# Shaping a nanobody against a ribosomal protein L7/L12 domain

The target is a ribosomal protein L7/L12 C-terminal domain-containing protein from *Nocardiopsis*.

Target sequence: MAGLFGRSPKIPRDVVPLTEDAIAQARELVRQGKQINAVKVIREQSGMGLAEAKAMADALREGRQVPVAPAPGMSLADRVRRLRGEDRIADAVRLVATETGMTEAEAALFIEHLA

Starting nanobody, numbered sequentially along the chain: QVQLVESGGGLVQPGGRLRLSCAASGFTLSGANVQWYRQSPGTERELVAAIFSGNGKTDYGDSVKGRFTISRDNAKTTVYLEMNSLKPEDTATYYCSALRGGKLYWGRGTQVTVSS

Modelled complex:
Amino acid sequence: MAGLFGRSPKIPRDVVPLTEDAIAQARELVRQGKQINAVKVIREQSGMGLAEAKAMADALREGRQVPVAPAPGMSLADRVRRLRGEDRIADAVRLVATETGMTEAEAALFIEHLA
Amino acid sequence: QVQLVESGGGLVQPGGRLRLSCAASGFTLSGANVQWYRQSPGTERELVAAIFSGNGKTDYGDSVKGRFTISRDNAKTTVYLEMNSLKPEDTATYYCSALRGGKLYWGRGTQVTVSS
Repeated sequence: MAGLFGRSPKIPRDVVPLTEDAIAQARELVRQGKQINAVKVIREQSGMGLAEAKAMADALREGRQVPVAPAPGMSLADRVRRLRGEDRIADAVRLVATETGMTEAEAALFIEHLA
Repeated sequence: QVQLVESGGGLVQPGGRLRLSCAASGFTLSGANVQWYRQSPGTERELVAAIFSGNGKTDYGDSVKGRFTISRDNAKTTVYLEMNSLKPEDTATYYCSALRGGKLYWGRGTQVTVSS
């Protein structure tokens, strides 16, 4: 057995991307151990099929990336909040430093004080 | 010693406008990454707008996009927040902050109240 219940299936290539809100809701439910509820949220918010929603919920449980619907004009702060919610703090620091030209130390301070 | 001082707050009717100013002493804002935050009682402080020194880009909170504009006057070392189409929901204490030299500096805040 590889991992908790073996390897999760790959996310199907033609799944509907999720909004950041749907991802956040599903990820929180997965963190609480409520995997079935996470699958339900994914299906309701995206309309994707059960197999696809299960694969996406499994990806979230395993910390893998899922397709994200691009938000038109998504702000830097929102992109940082997304990465922070995925526990990808180093990626958020690099994003801020790259996008703004500030140092990584300053980027960390910006991220720390962003709600 | 670095100090940030906000000004321009006050009472305004819904639909009104205000311009907030943030001035610094002890350093130049032209080299700083400057942000405006706001906080209402009982809520977390939220980012309103930011202007970044390295590329001149700006960023805005969703609730203020299209209504607020951040800008800077490097000759006077001042950063502004132009607030148009103000709503009661914009009522808050507004804080200027600056990232420079690896440190984060805060002003004491200026009150904005939008009410009939």

All structures and binding effects described here are computed predictions, not laboratory measurements.

## CDR3 and CDR1 along the target's last helix

What happens when the binder takes Arg100→Lys and Leu104→Met in CDR3? Predicted affinity is higher, and this design becomes the parent, the base for further mutations. Met104 keeps leucine's contact with target His113 and also reaches target Leu109, perhaps because its chain is longer and more flexible. Binder residue 100 only grazes target Glu106 in either form.

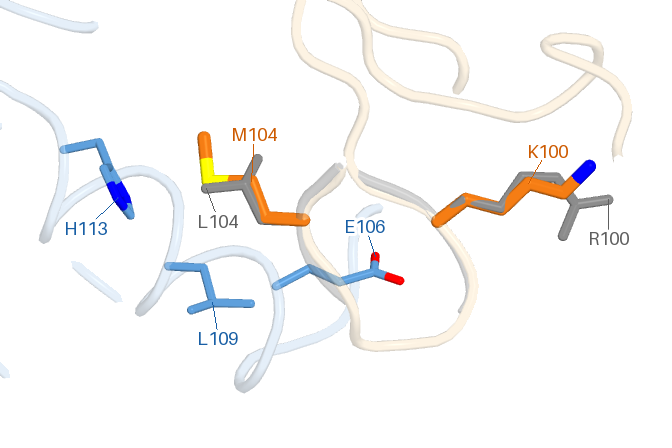
Leu104→Met and Arg100→Lys overlaid near target Glu106, Leu109 and His113, with old side chains gray, new ones orange and target residues blue. The close-ups each come from a single predicted structure, whose polar contacts are dashed; the description keeps to bonds found in a majority of the models.

How does Asn33→His in CDR1 fare? It is predicted to improve binding and is kept. Both side chains rest against target Met102. Elsewhere, binder Leu47 gains contact with target Phe110, while binder Gly54 loses a backbone hydrogen bond to target Thr100. This trade does not clearly explain the gain.

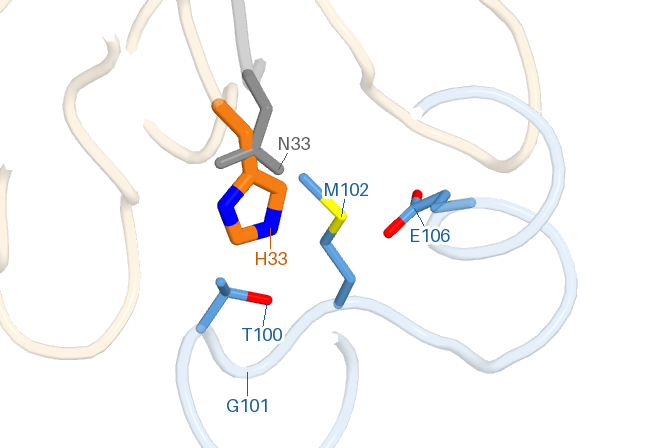
Asn33→His beside target Thr100, Gly101, Met102 and Glu106.

What does Gly102→Arg do in CDR3? Predicted binding is weaker, so the parent stays. The glycine's backbone hydrogen bond to target Glu106 disappears, and arginine only brushes target Ala105 and Leu109. Binder Tyr37 also loses target His113. Glycine, having no side chain, may make the bonding geometry easier to reach.

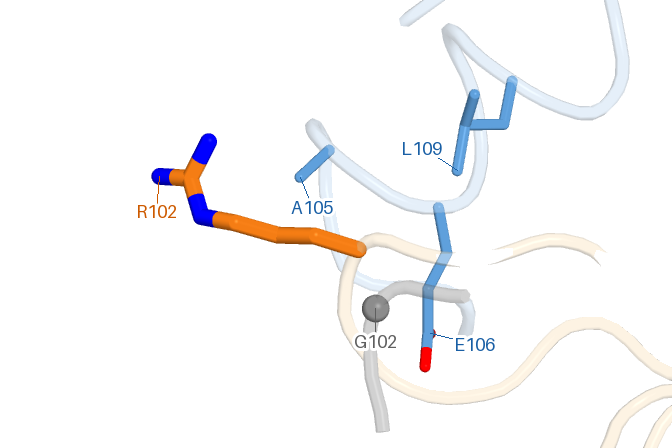
Gly102→Arg near target Ala105, Glu106 and Leu109.

And Leu99→Ile, in the same loop? The calculation favors it, and it joins the parent. Isoleucine still lies against target Glu106, Leu109 and Phe110 but gives up target Met102, so the contacts alone do not account for the result. Branching nearer the backbone may suit this largely nonpolar patch.

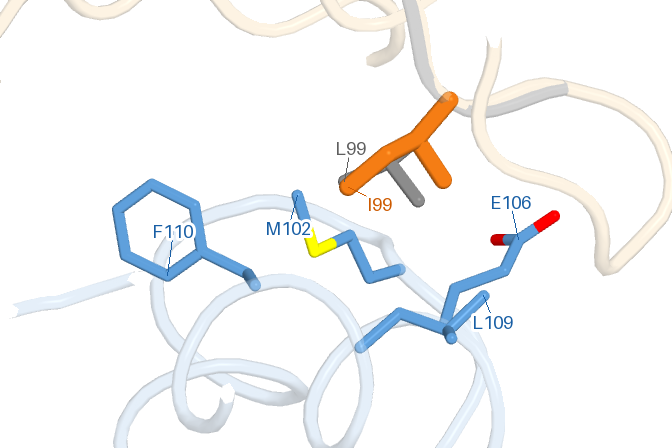
Leu99→Ile overlaid among target Met102, Glu106, Leu109 and Phe110.

## Contacts across the three loops

Suppose the binder takes Asp59→Gly and Gly101→Phe: what follows? Predicted affinity is much lower, and neither is kept. In CDR2, Asp59 touches target Ser75 and Leu76 and hydrogen-bonds to the backbone of Leu76 and Ala77, at the start of a helix, where a negative charge is generally welcome. Glycine holds no lasting contact there. Binder Phe101 also loses the backbone bond to target Glu106, and the nanobody shifts. Either loss could matter.

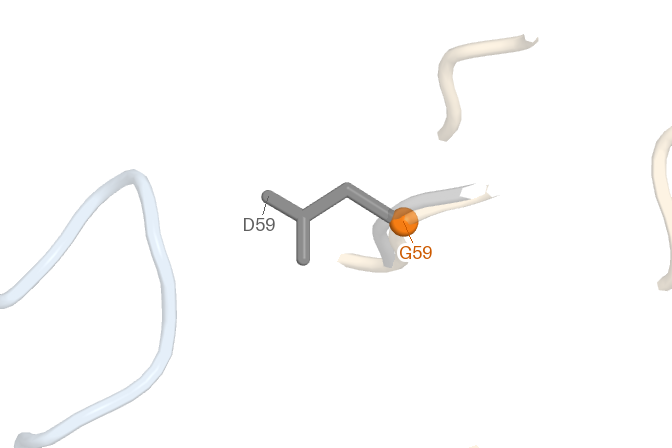
Asp59→Gly, with the old binder laid onto the new pose and no target residue near enough to draw.

What comes of combining His33→Ser, Lys57→Glu and Gly101→His? The variant is expected to be a much weaker binder and is set aside. In CDR2, Lys57's salt bridge to target Glu99 gives way to two neighboring negative charges, and the small Ser33 scarcely reaches target Met102. Binder His101 keeps the backbone bond to target Glu106, and Gly54 regains its bond to target Thr100. Repulsion is a plausible cause, though it is not isolated.

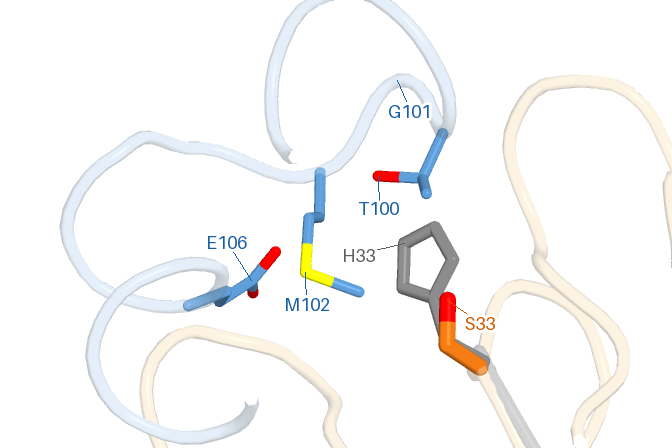
His33→Ser beside target Thr100, Gly101, Met102 and Glu106.

How does the binder respond to Ile99→Lys? The calculation strongly disfavors it, and isoleucine stays. No reliable bound arrangement emerges, so new contacts cannot be read. A charged group probably fits poorly where isoleucine covers target Leu109 and Phe110, even with target Glu106 nearby.

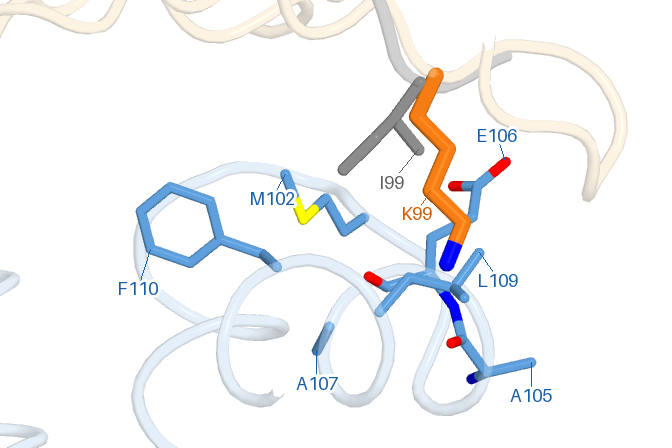
Ile99→Lys laid onto the parent's pose, near target Met102, Glu106, Leu109 and Phe110.

What about Ser53→Thr in CDR2 with Gly102→Asp in CDR3? Predicted binding is far weaker, and the pair is dropped. Thr53 skims target Thr100, where serine has no stable contact. Asp102 loses the backbone bond to target Glu106 and only grazes Ala105 and Leu109, while binder Met104 slips off that leucine. The losses cluster in CDR3, which suggests, without proving, that aspartate is responsible.

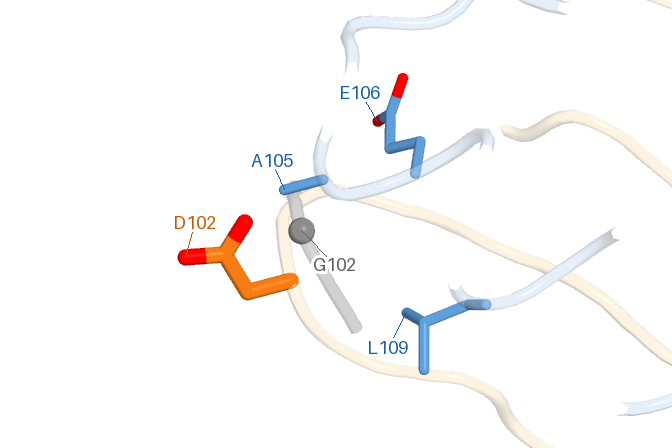
Gly102→Asp near target Ala105, Glu106 and Leu109.

## CDR2 and CDR3 around target Thr100 and Phe110

What is the effect of Phe52→His in CDR2? It is predicted to impair binding greatly, so phenylalanine remains. Phe52 spans target Leu76, Thr100, Met102 and Phe110, whereas histidine retains only Thr100, which binder His33 now also touches. The smaller, more polar ring seems unable to fill this hydrophobic patch.

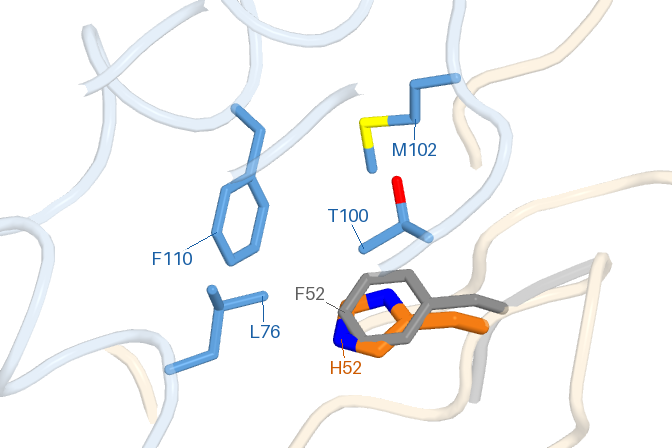
Phe52→His among target Leu76, Thr100, Met102 and Phe110.

Where do Phe52→Met, Gly102→Thr and Met104→Phe take the binder? To much lower predicted affinity, leaving the parent unchanged. Met52 holds target Thr100 and Met102 but loses Leu76 and Phe110. Binder Thr102 lacks the backbone bond to target Glu106, and Phe104 keeps target His113 but not Leu109. Binder Asp59 and Trp106 also shed contacts. A new hydrogen bond from binder His33 to target Glu106 apparently cannot offset these scattered losses.

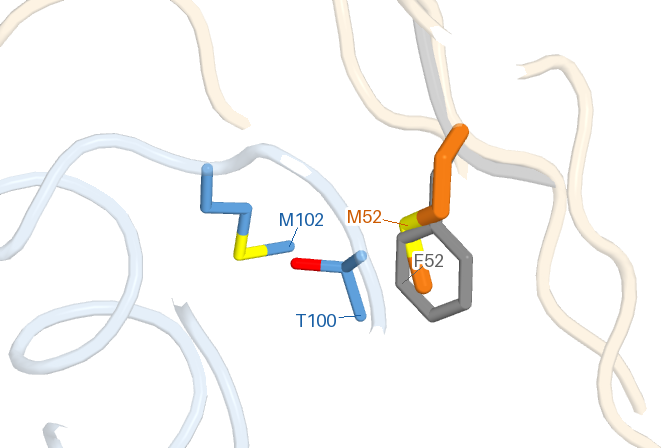
Phe52→Met overlaid beside target Thr100 and Met102.

How does Gly54→Pro in CDR2 compare? Predicted binding is about the same, and the parent keeps glycine. Both residues only brush target Thr100, and the loop appears to tolerate proline's stiffer backbone.

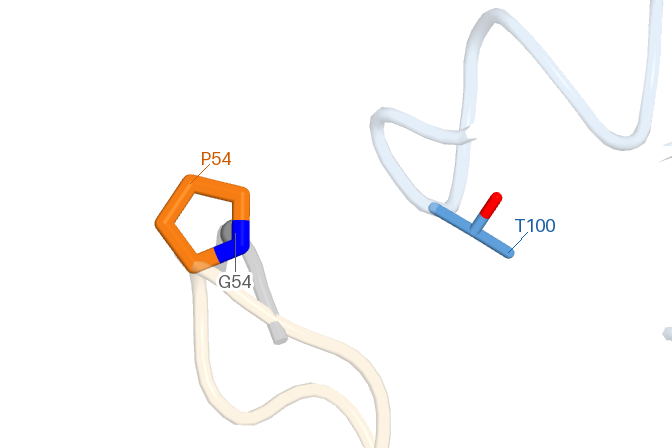
Gly54→Pro next to target Thr100.

What if the binder carries Phe52→Leu, Ile99→Met and Gly102→Pro? This set is heavily disfavored by the calculation and goes no further. The nanobody cannot be placed with confidence. Two side chains that meet target Phe110 change shape, and proline lacks the backbone NH that glycine can offer target Glu106, but their separate effects are unknown.

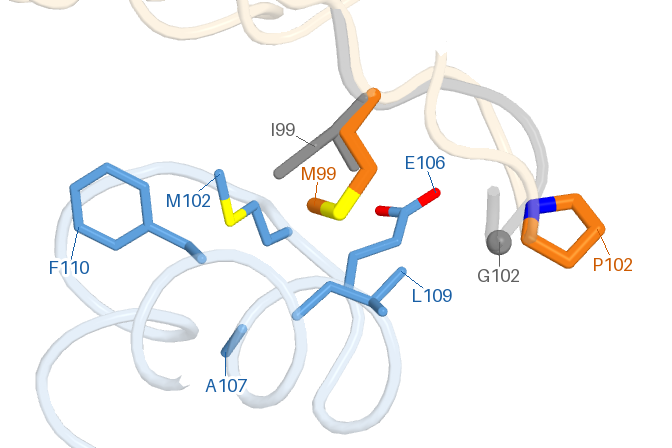
Ile99→Met and Gly102→Pro laid onto the parent's pose, near target Met102, Glu106, Leu109 and Phe110.

What does Lys100→Arg, restoring the binder's original residue, do? Predicted affinity is essentially unchanged, and lysine stays. Either side chain makes only glancing contact with target Glu106. This suggests that Met104 supplies the gain in the first trial.

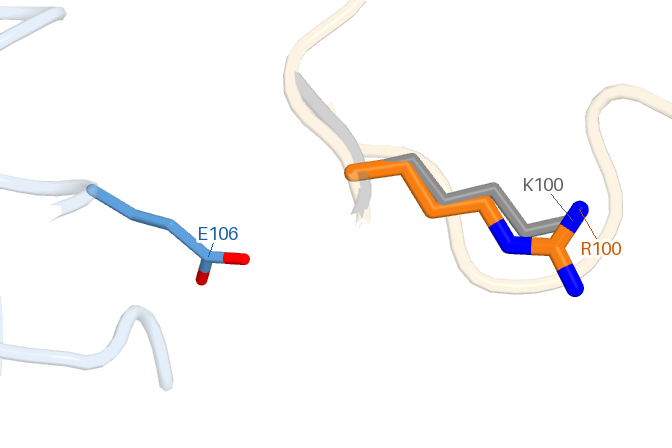
Lys100→Arg overlaid beside target Glu106.

How do Ser53→Thr, Gly54→Val and Asn55→Pro act together in CDR2? The variant is expected to be a stronger binder and becomes the parent. Thr53 now hydrogen-bonds to the backbone of target Thr100, Val54 settles against that same residue, and binder His33 reaches target Gly101. In exchange, Asn55's bond to the backbone of target Glu99 is lost, and binder Lys57 nears the like-charged target Arg79. The reshaped loop may fit more closely, but no single mutation can claim the credit.

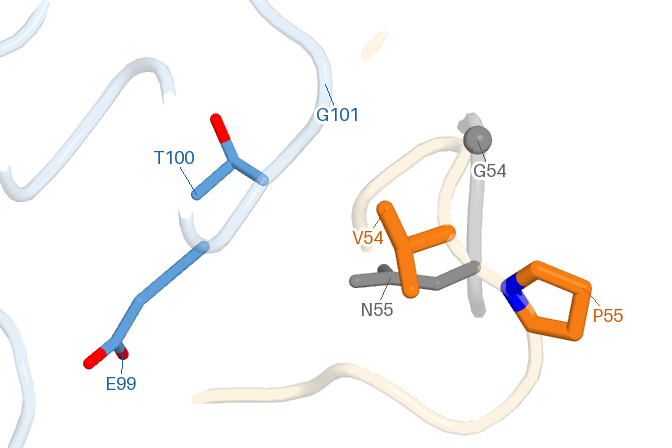
Gly54→Val and Asn55→Pro beside target Glu99, Thr100 and Gly101.

And Thr53→Lys in that loop? The calculation has no clear preference, so threonine is retained. Lysine loses the bond to target Thr100, merely skimming it and Gly101, and the binder shifts position. That hydrogen bond therefore seems dispensable.

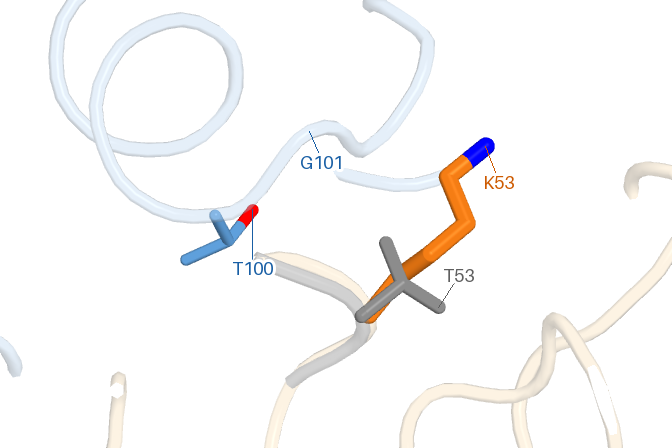
Thr53→Lys near target Thr100 and Gly101.

What results from His33→Gly with Phe52→Asp in the binder? Predicted binding is much weaker, and both are discarded. There is no dependable model of the complex. Removing the ring that lies on target Gly101 and Met102 while putting a charge into the hydrophobic patch probably undermines the packing.

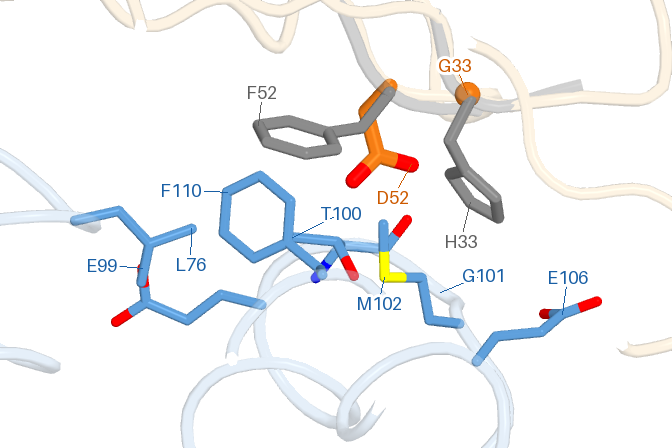
Phe52→Asp and His33→Gly laid onto the parent's pose, near target Leu76, Thr100, Gly101, Met102 and Phe110.

How does the binder fare with Phe52→Ser and Gly102→Pro? The pair is predicted to impair binding severely and is not adopted. Again the bound position is uncertain. Serine is presumably too small and polar to bridge target Leu76 and Phe110, and proline cannot donate a backbone hydrogen bond to target Glu106.

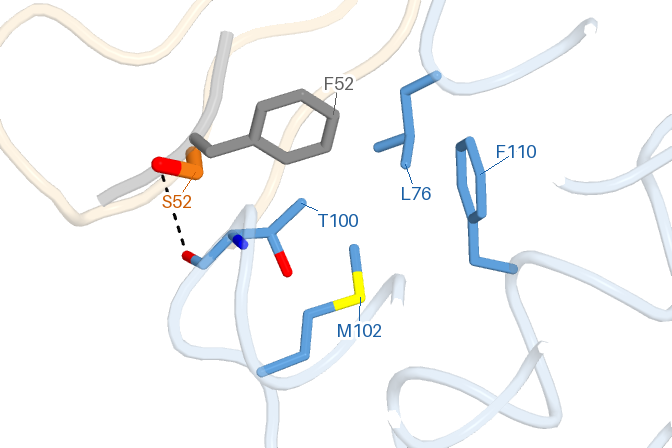
Phe52→Ser with target Leu76, Thr100, Met102 and Phe110.

What do Phe52→Trp, Ile99→Leu and Gly102→Asp bring to the binder? Predicted affinity is far lower, so the parent stands. Tryptophan keeps phenylalanine's partners, and leucine regains target Met102. Asp102 preserves the backbone bond to target Glu106 this time, also bonding to target Thr103 and touching Ala105, but its charge sits close to that glutamate's. Binder Tyr37 loses target His113 and binder Asp59 loses target Ser75, although Lys57 is no longer close to target Arg79. Repulsion, tryptophan's bulk and the return to leucine may all contribute.

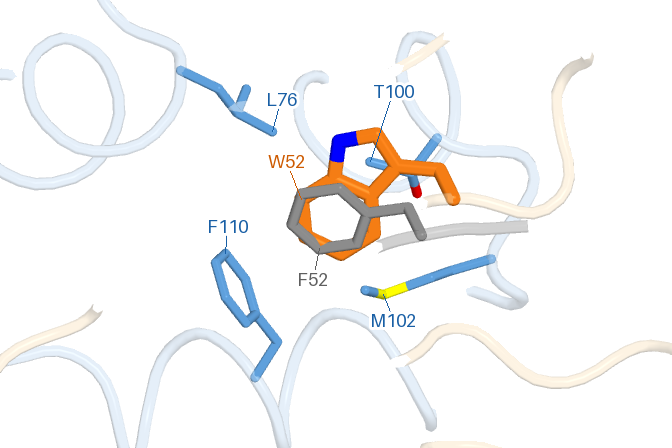
Phe52→Trp among target Leu76, Thr100, Met102 and Phe110.

## The whole interface

The best design carries Asn33→His, Ser53→Thr, Gly54→Val, Asn55→Pro, Leu99→Ile, Arg100→Lys and Leu104→Met. Its predicted binding is far stronger than the starting nanobody's, and its interface is modelled with confidence.

Final sequence: QVQLVESGGGLVQPGGRLRLSCAASGFTLSGAHVQWYRQSPGTERELVAAIFTVPGKTDYGDSVKGRFTISRDNAKTTVYLEMNSLKPEDTATYYCSAIKGGKMYWGRGTQVTVSS

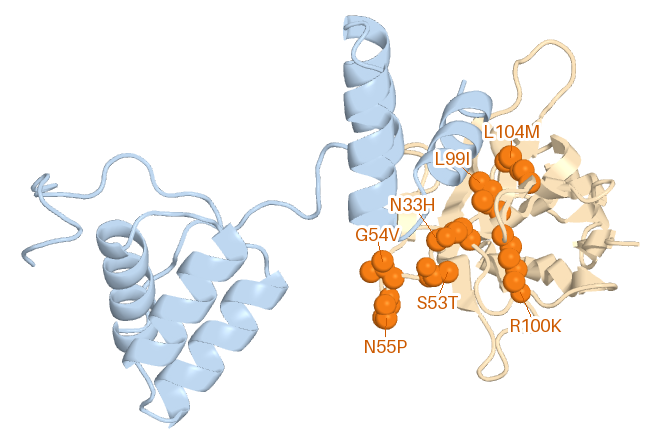
The final complex, with the target pale blue, the binder pale orange and side chains that differ from the start as orange spheres.

The predictions favor a binder that covers the target's hydrophobic surface with well-fitted nonpolar side chains: Phe52 against target Leu76, Met102 and Phe110, Ile99 against target Leu109 and Phe110, and probably Met104 across target Leu109 and His113. They also favor binder His33 beside target Met102 and the combined Thr53, Val54 and Pro55 loop near target Thr100.

Around this core, the favored designs keep Asp59 at the start of a target helix, Lys57 paired with target Glu99, and binder Gly101 and Gly102 offering their backbones to target Glu106. Binder positions 53, 54 and 100 tolerate some variation. The predictions argue against smaller or polar replacements for Phe52, lysine at binder position 99, side chains at binder position 102 and, less certainly, acidic residues facing the target's glutamates.